Student: The target is a DUF4442 domain-containing protein from Alteromonadaceae: MGVALPTLNQANWQLKAFAWRYVPLIAFHRPKILMLSDDAIALRIKLGWLTRNHLRSMYFGSLCVGADLAGGFLVYVMAQQQKLNLSFAFKAVQADFIKRPEADVVFTCQAGQQIAMALQQAISSQQRVNIPVNVSAQCPSISDDIVAKFSLTLSIKIKR

The starting design is a 64-residue minibinder: GVTETEIDVRFGDSYARIIIKQYYDDDDDDYYATLTIEFFDDDDDEFRGQFLFDRALALLFFFQ

Backbone model:
């Protein structure tokens, strides 16, 4: 039981409003959520003049923005579904940049089950819980190959 | 060869460490790099952690 999953349009509006209010750097990346479920998200960052380097590939920083958004928004939605007052941040990032991202990049996070377990552990223990959250990046217009992989260390605690 | 860049960013009692390793062997059509960012904060305040993360991301635009 809990709050219903937002529709794709609602989720994209929430992301846009959050970005423009709190983190303009993210807003300038104009991210778009392509898929959202109970345990996964897919989010696109466009390759454009704001996000490409001199080799017409997406900046490492922009790739990190996409990964942060994919993992972070999934955590946010799952906390809202359980009506949790959650404090969370990513305390570490490990990334492998494997192939040049020469088109729009889609970031996929399928860590919903791991996040659900971490939320339950945070509730029962009332202590801070740290877990890895994996995000992968692809340029689907070019191929299904992974262009970057991320491991984000999620740190969460239930607030009062 | 491997080129490694390390940056420490500090704000009060908190800091972030950024390590970028770029791999090259010849004249590079090959593309591979790794990135590690770690945040060190005695108080796990979400706002302070997010602030350091945003600052670390801004610095990454200088390393391409």
């Amino acid at each position: 039981m809990g709050v219903a999953l937002p529709t794709l349009n609602q989720a994209n509006w929430q992301l846009k409003a959050f970005a423009w209010r709190y983190v303009p750097l993210i807003a300038f990346h104009r991210p778009k959520i392509l898929m959202l479920s109970d345990d996964a998200i897919a989010l696109r960052i466009k390759l454009g003049w704001l996000t490409r380097n001199h080799l017409r590939s997406m900046y490492f920083g922009s790739l990190c923005v996409g990964a942060d958004l994919a993992g972070g928004f999934l955590v946010y939605v799952m906390a809202q579904q359980q009506k949790l007052n959650l404090s969370f941040a990513f305390k570490a990032v490990q990334a492998d940049f494997i192939k040049r991202p020469e088109a729009d990049v889609v970031f996929t996070c399928q860590a919903g089950q791991q996040i659900a377990m971490a939320l339950q552990q945070a509730i029962s223990s009332q202590q801070r819980v740290n877990i890895p959250v994996n995000v992968s990046a692809q340029c689907p217009s070019i191929s299904d190959d992974i262009v970057a992989k991320f491991s984000l260390t999620l740190s969460i605690k239930i607030k009062r | 060869g491997v080129t490694e860049t390390e940056i420490d960013v500090r704000f009060g009692d908190s800091y972030a460490r950024i390590i970028i390793k770029q791999y090259y062997d010849d004249d590079d059509d090959d593309y591979y790099a790794t990135l590690t960012i770690e945040f060190f904060d005695d108080d796990d305040d979400e706002f302070r952690g997010q602030f350091l993360f945003d600052r670390a991301l801004a610095l990454l635009f200088f390393f391409q």

Where does it sit?

Tutor: Its third strand pairs with the target strand running from K91 to F97, while its helix lies against the target helix spanning F60 to D68. All structures and outcomes here come from a structural model, so they are plausible predictions that remain untested.

Student: What comes of editing the binder with L to F at position 35 and F to Y at position 61?

Tutor: A predicted loss. Binder L35 rests on target A95 and F97, and binder F61 on target Y59 and G61. Extra bulk may crowd either spot, but the mutant cannot be placed reliably.

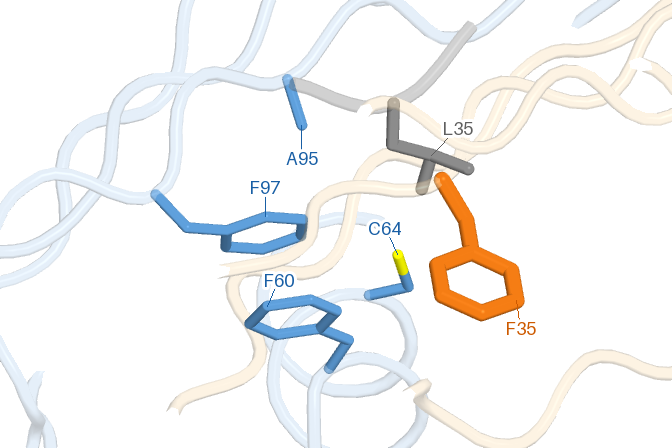
L to F at position 35, overlaid on the earlier pose, with the old side chain gray, the new one orange, and target F60, C64, A95 and F97 blue. Dashes in these pictures mark polar contacts in a single prediction; only those that persist from model to model count as bonds in the text.

Student: And L to V at position 35 with L to F at position 60?

Tutor: This is also a predicted loss. Valine shortens the strand's side chain, while phenylalanine enlarges a helix residue lying against target G61 and C64. With the new pose uncertain, neither can be singled out.

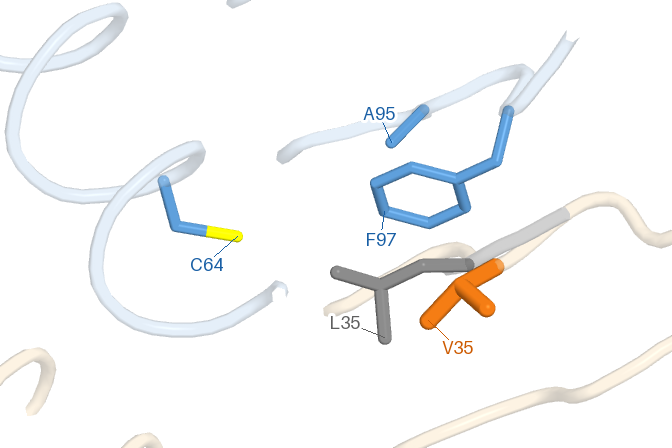
L to V at position 35, near target C64, A95 and F97.

Student: How about F to V at position 39 and D to G at position 54?

Tutor: Again a loss is predicted, without a dependable pose. Binder F39 pairs with and leans on target K91, whereas binder D54 has no lasting partner. Valine may cover the lysine poorly, and glycine may loosen the helix.

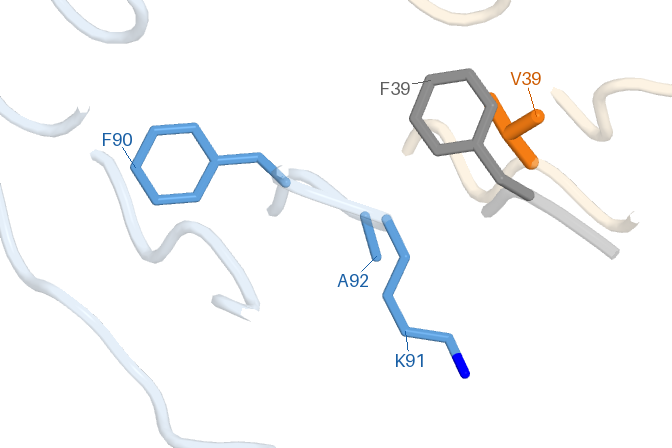
F to V at position 39, near target F90, K91 and A92.

Student: What about F to L at position 39, D to Q at position 54 and L to Y at position 57?

Tutor: A large predicted gain makes this the running best. Where binder L57 touched target C64, the tyrosine also reaches target V65 and hydrogen-bonds to D68. A ring tipped with a hydroxyl plausibly suits that partly greasy, partly acidic surface. Binder Q54 now meets target V23, and binder L39 preserves the strand pairing, so the credit cannot be divided.

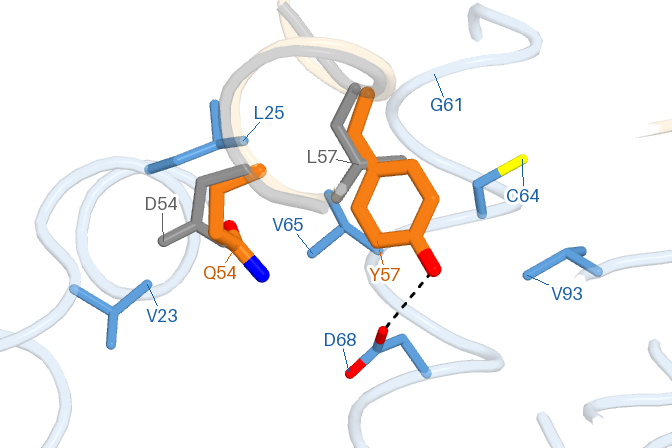
L to Y at position 57 and D to Q at position 54, with target V23, C64, V65 and D68.

Student: Then L to A at position 35, E to D at position 38 and Q to N at position 64?

Tutor: The predicted loss is large. All three side chains shrink: binder L35 against target A95 and F97, binder E38 grazing target K91 and A92, and the binder's terminal Q64 against target Y59 and F60. No trustworthy pose shows which matters.

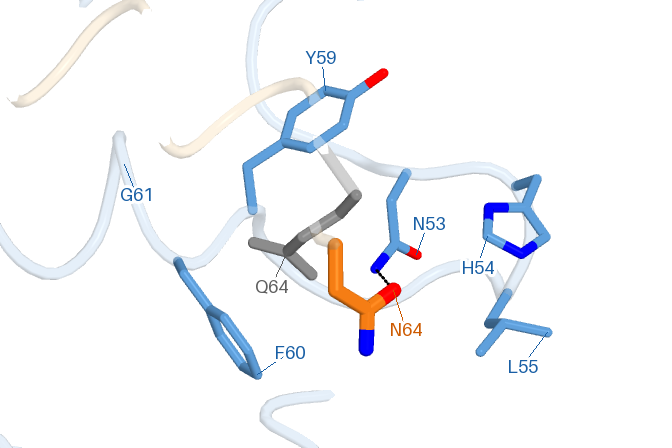
Q to N at position 64, near target N53, Y59 and F60.

Student: Suppose L to A at position 35 and Q to N at position 64 come with F to N at position 61?

Tutor: That too gives a large predicted loss and an unresolved placement. Removing the binder ring beside target Y59 while trimming the strand's leucine may sacrifice too much nonpolar contact in this design.

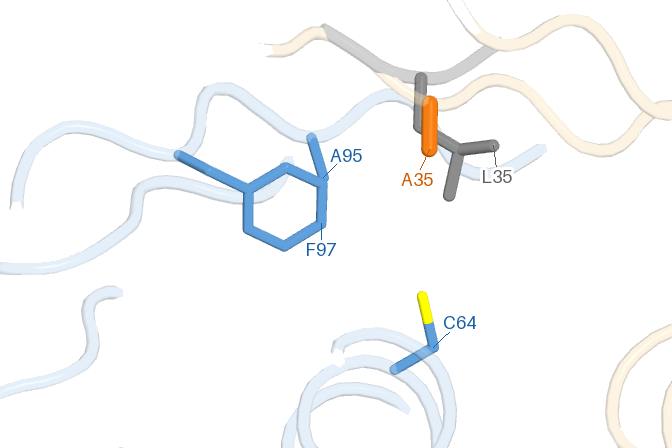
L to A at position 35, near target C64, A95 and F97.

Student: What follows from F to L at position 11 and F to R at position 53?

Tutor: A large gain is predicted, and both edits carry forward. Binder F53 lay along target F90 to V93. The arginine still touches F90 and adds a salt bridge to target D68. Binder position 11, in the first strand, has no steady contact before or after, so charge pairing is the likelier explanation, though it is not isolated.

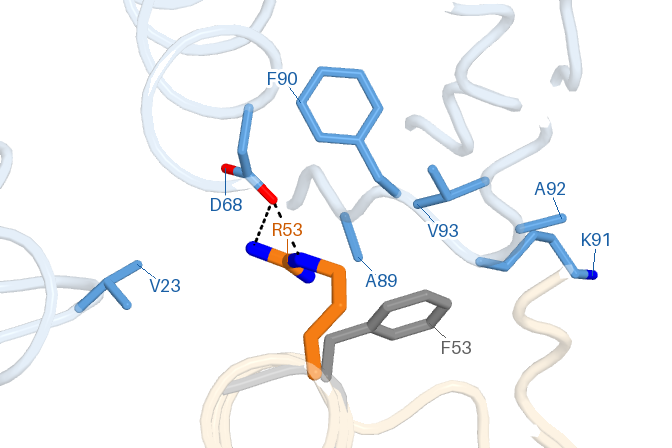
F to R at position 53, with target D68, F90 and V93.

Student: And L to A at position 35, G to F at position 49 and Q to N at position 50?

Tutor: This mutant brings a predicted gain and becomes the running best. In the binder helix, F49 covers target A89 and K91, which glycine did not reach, while position 50 merely brushes target A89 instead of Y22. Binder A35 keeps its backbone bond to target A95. Perhaps the added helix contacts now make alanine affordable.

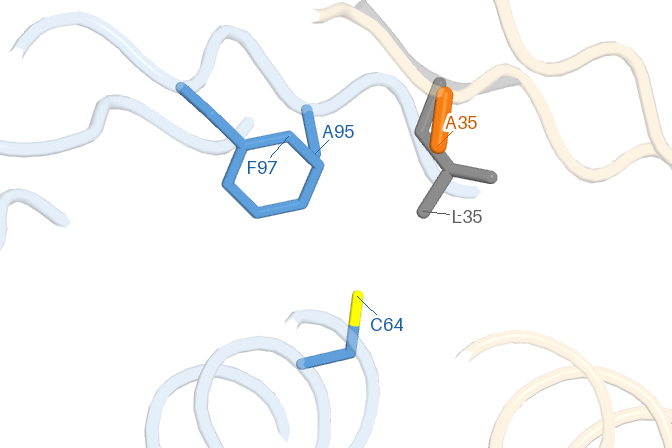
L to A at position 35, beside target C64, A95 and F97.

Student: What of D to A at position 43 and L to F at position 60?

Tutor: They produce a predicted loss. Binder loop position 43 only skims target R128 either way. The new ring at 60 keeps target F60 and adds C64, but binder A35 loses target F97 and binder Y57 loses target V65. The bulk may displace its neighbours.

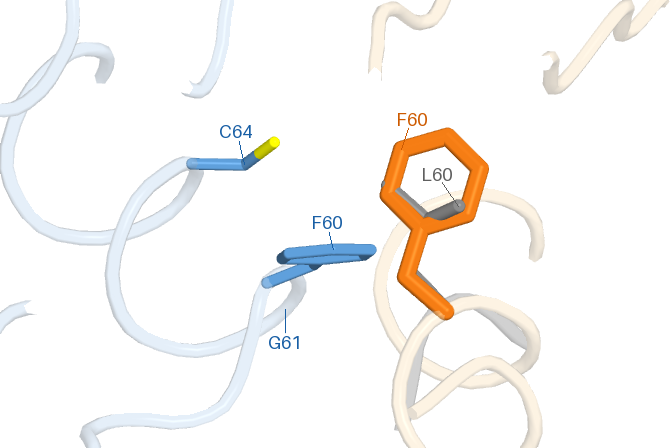
L to F at position 60, near target F60, G61 and C64.

Student: How do F to N at position 61 and Q to N at position 64 fare?

Tutor: They yield a predicted gain and are kept. Binder F61 lay over target Y59, G61 and S62; the asparagine retains Y59 and hydrogen-bonds to the G61 backbone. Binder position 64 gives up target H54 and bonds to the backbones of target M58 and F60. Short amides seem to suit this exposed backbone. Both edits were in an earlier losing mutant, so the surrounding sequence appears to matter.

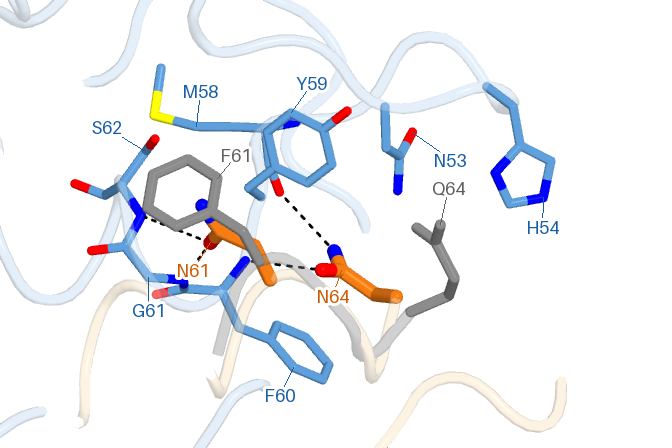
Q to N at position 64 and F to N at position 61, with target N53, M58, Y59, F60 and G61.

Student: What about E to W at position 46 and N to I at position 61?

Tutor: A large predicted loss results. Binder E46 touched target F88, and tryptophan adds target R21, Y22 and A89. However, isoleucine's side chain cannot hydrogen-bond to target G61, and binder D29 loses its salt bridge to target R100. Those polar contacts may outweigh the added surface.

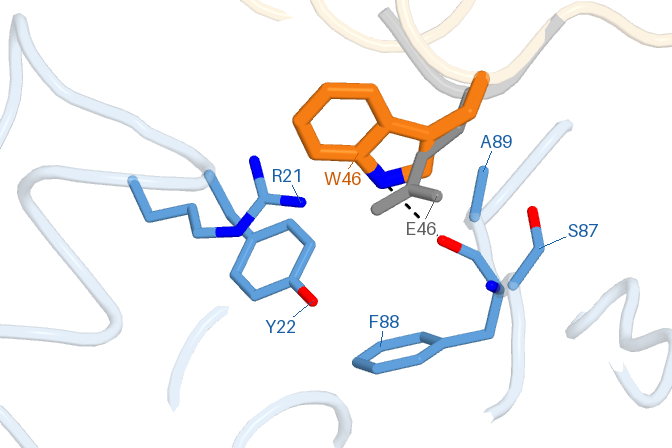
E to W at position 46, with target R21, Y22, F88 and A89.

Student: And Y to T at position 31 with F to I at position 63?

Tutor: The prediction is a loss. Binder Y31 spreads over target F60 and F97 through P101, whereas threonine reaches only target D96 and F97. Binder position 63 also lets go of target F60. This patch seems to favor aromatic rings.

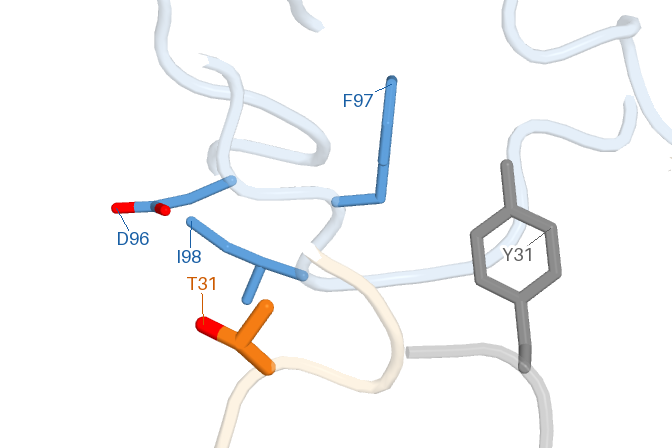
Y to T at position 31, with the old binder overlaid on the new pose, near target D96, F97 and I98.

Student: What happens with Y to R at position 32 and T to D at position 36?

Tutor: Essentially no predicted change, so the running best stays. Binder position 32 trades contact with target F97 and I98 for a salt bridge to D96, while binder position 36 loses its hydrogen bond to target Q94. The effects may cancel.

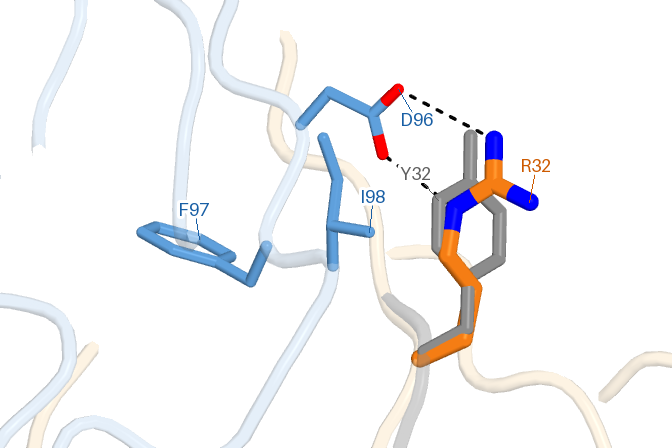
Y to R at position 32, near target D96, F97 and I98.

Student: How about T to E at position 36 and L to T at position 60?

Tutor: That pair is a predicted loss. Glutamate drops the bond to target Q94, and binder E46 leaves target F88. The new threonine still meets target F60, though probably with less nonpolar surface than leucine.

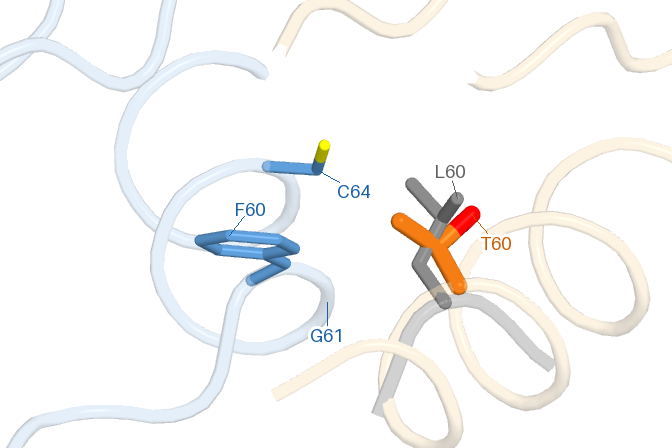
L to T at position 60, near target F60, G61 and C64.

Student: Then R to Y at position 10, T to D at position 36 and E to D at position 38?

Tutor: Here the predicted loss is large, and no credible pose emerges. Binder R10 had no stable target contact, while T36 and E38 sit in the binder's pairing strand. Aspartate forms strands poorly, so two together may destabilize it.

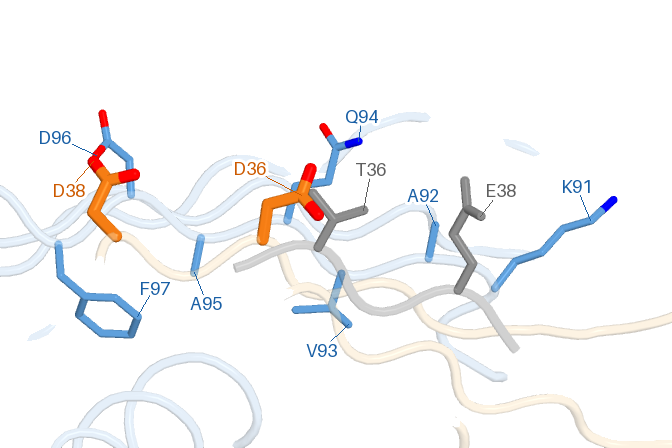
T to D at position 36 and E to D at position 38, along target K91 to F97.

Student: What of I to V at position 7, D to M at position 30 and F to D at position 47?

Tutor: The prediction is about level, and the edits are not kept. None of the original residues steadily engages the target, and the loop methionine only grazes target I98. Nearby contacts rearrange without evident benefit.

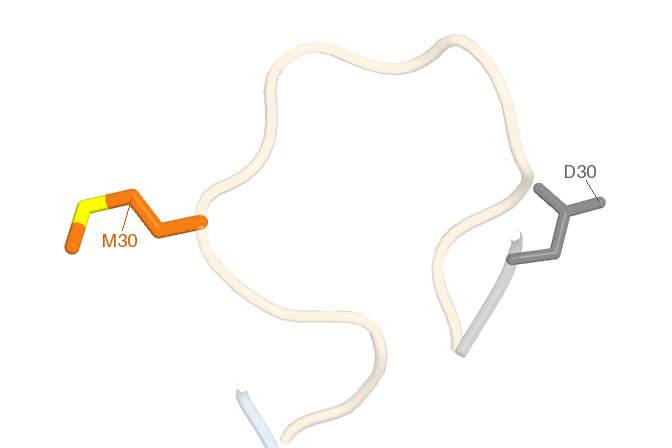
D to M at position 30, with the old binder overlaid on the new pose and no target residue near enough to draw.

Student: And D to N at position 27, Y to R at position 32 and T to D at position 36?

Tutor: Neither a clear gain nor a loss is predicted. Binder position 27 stays uninvolved, R32 again pairs with target D96, and the bond to target Q94 goes. Binder D30 replaces D29 as the salt-bridge partner of target R100, apparently an even exchange.

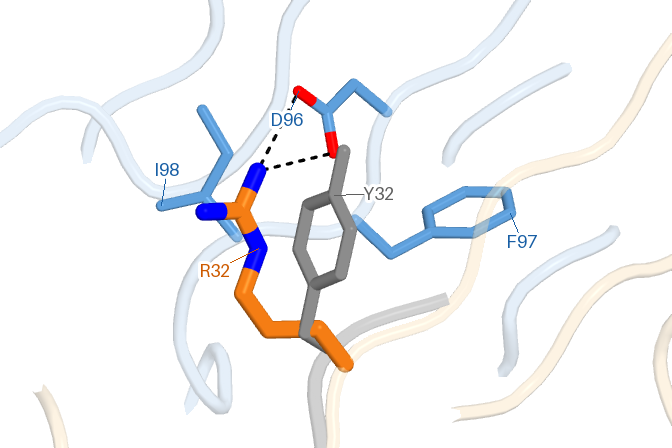
Y to R at position 32, beside target D96, F97 and I98.

Student: Which design is best overall?

Tutor: The running best that acquired N61 and N64, a large predicted gain over the start: GVTETEIDVRLGDSYARIIIKQYYDDDDDDYYATATIELFDDDDDEFRFNFLRQRAYALLNFFN

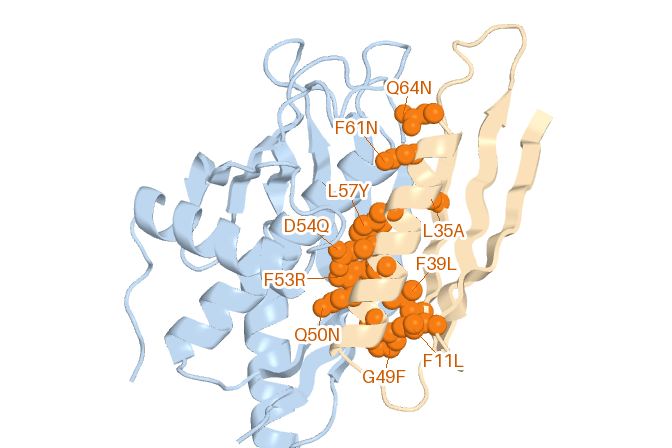
The final complex, with the target pale blue, the binder pale orange and side chains that differ from the start as orange spheres.

Student: So what does this target want from a binder?

Tutor: The predictions favor a strand whose positions 33, 35, 37 and 39 pair with the backbone of target F97, A95, V93 and K91, with threonine at 36 for target Q94. On the binder helix, they favor arginine at 53 and tyrosine at 57 around target D68, glutamine at 54 by target V23, and a ring at 49 over target A89 and K91. Near target F60, they favor binder aromatics at 31 and 63, leucine at 60, and short amides at 61 and 64 for backbone hydrogen bonds.

They disfavor paired aspartates in the binder's pairing strand, phenylalanine or threonine at 60, isoleucine at 61, and removing the rings at 31 and 63. Because the edits came in groups, each preference is an inference that may depend on the rest of the binder.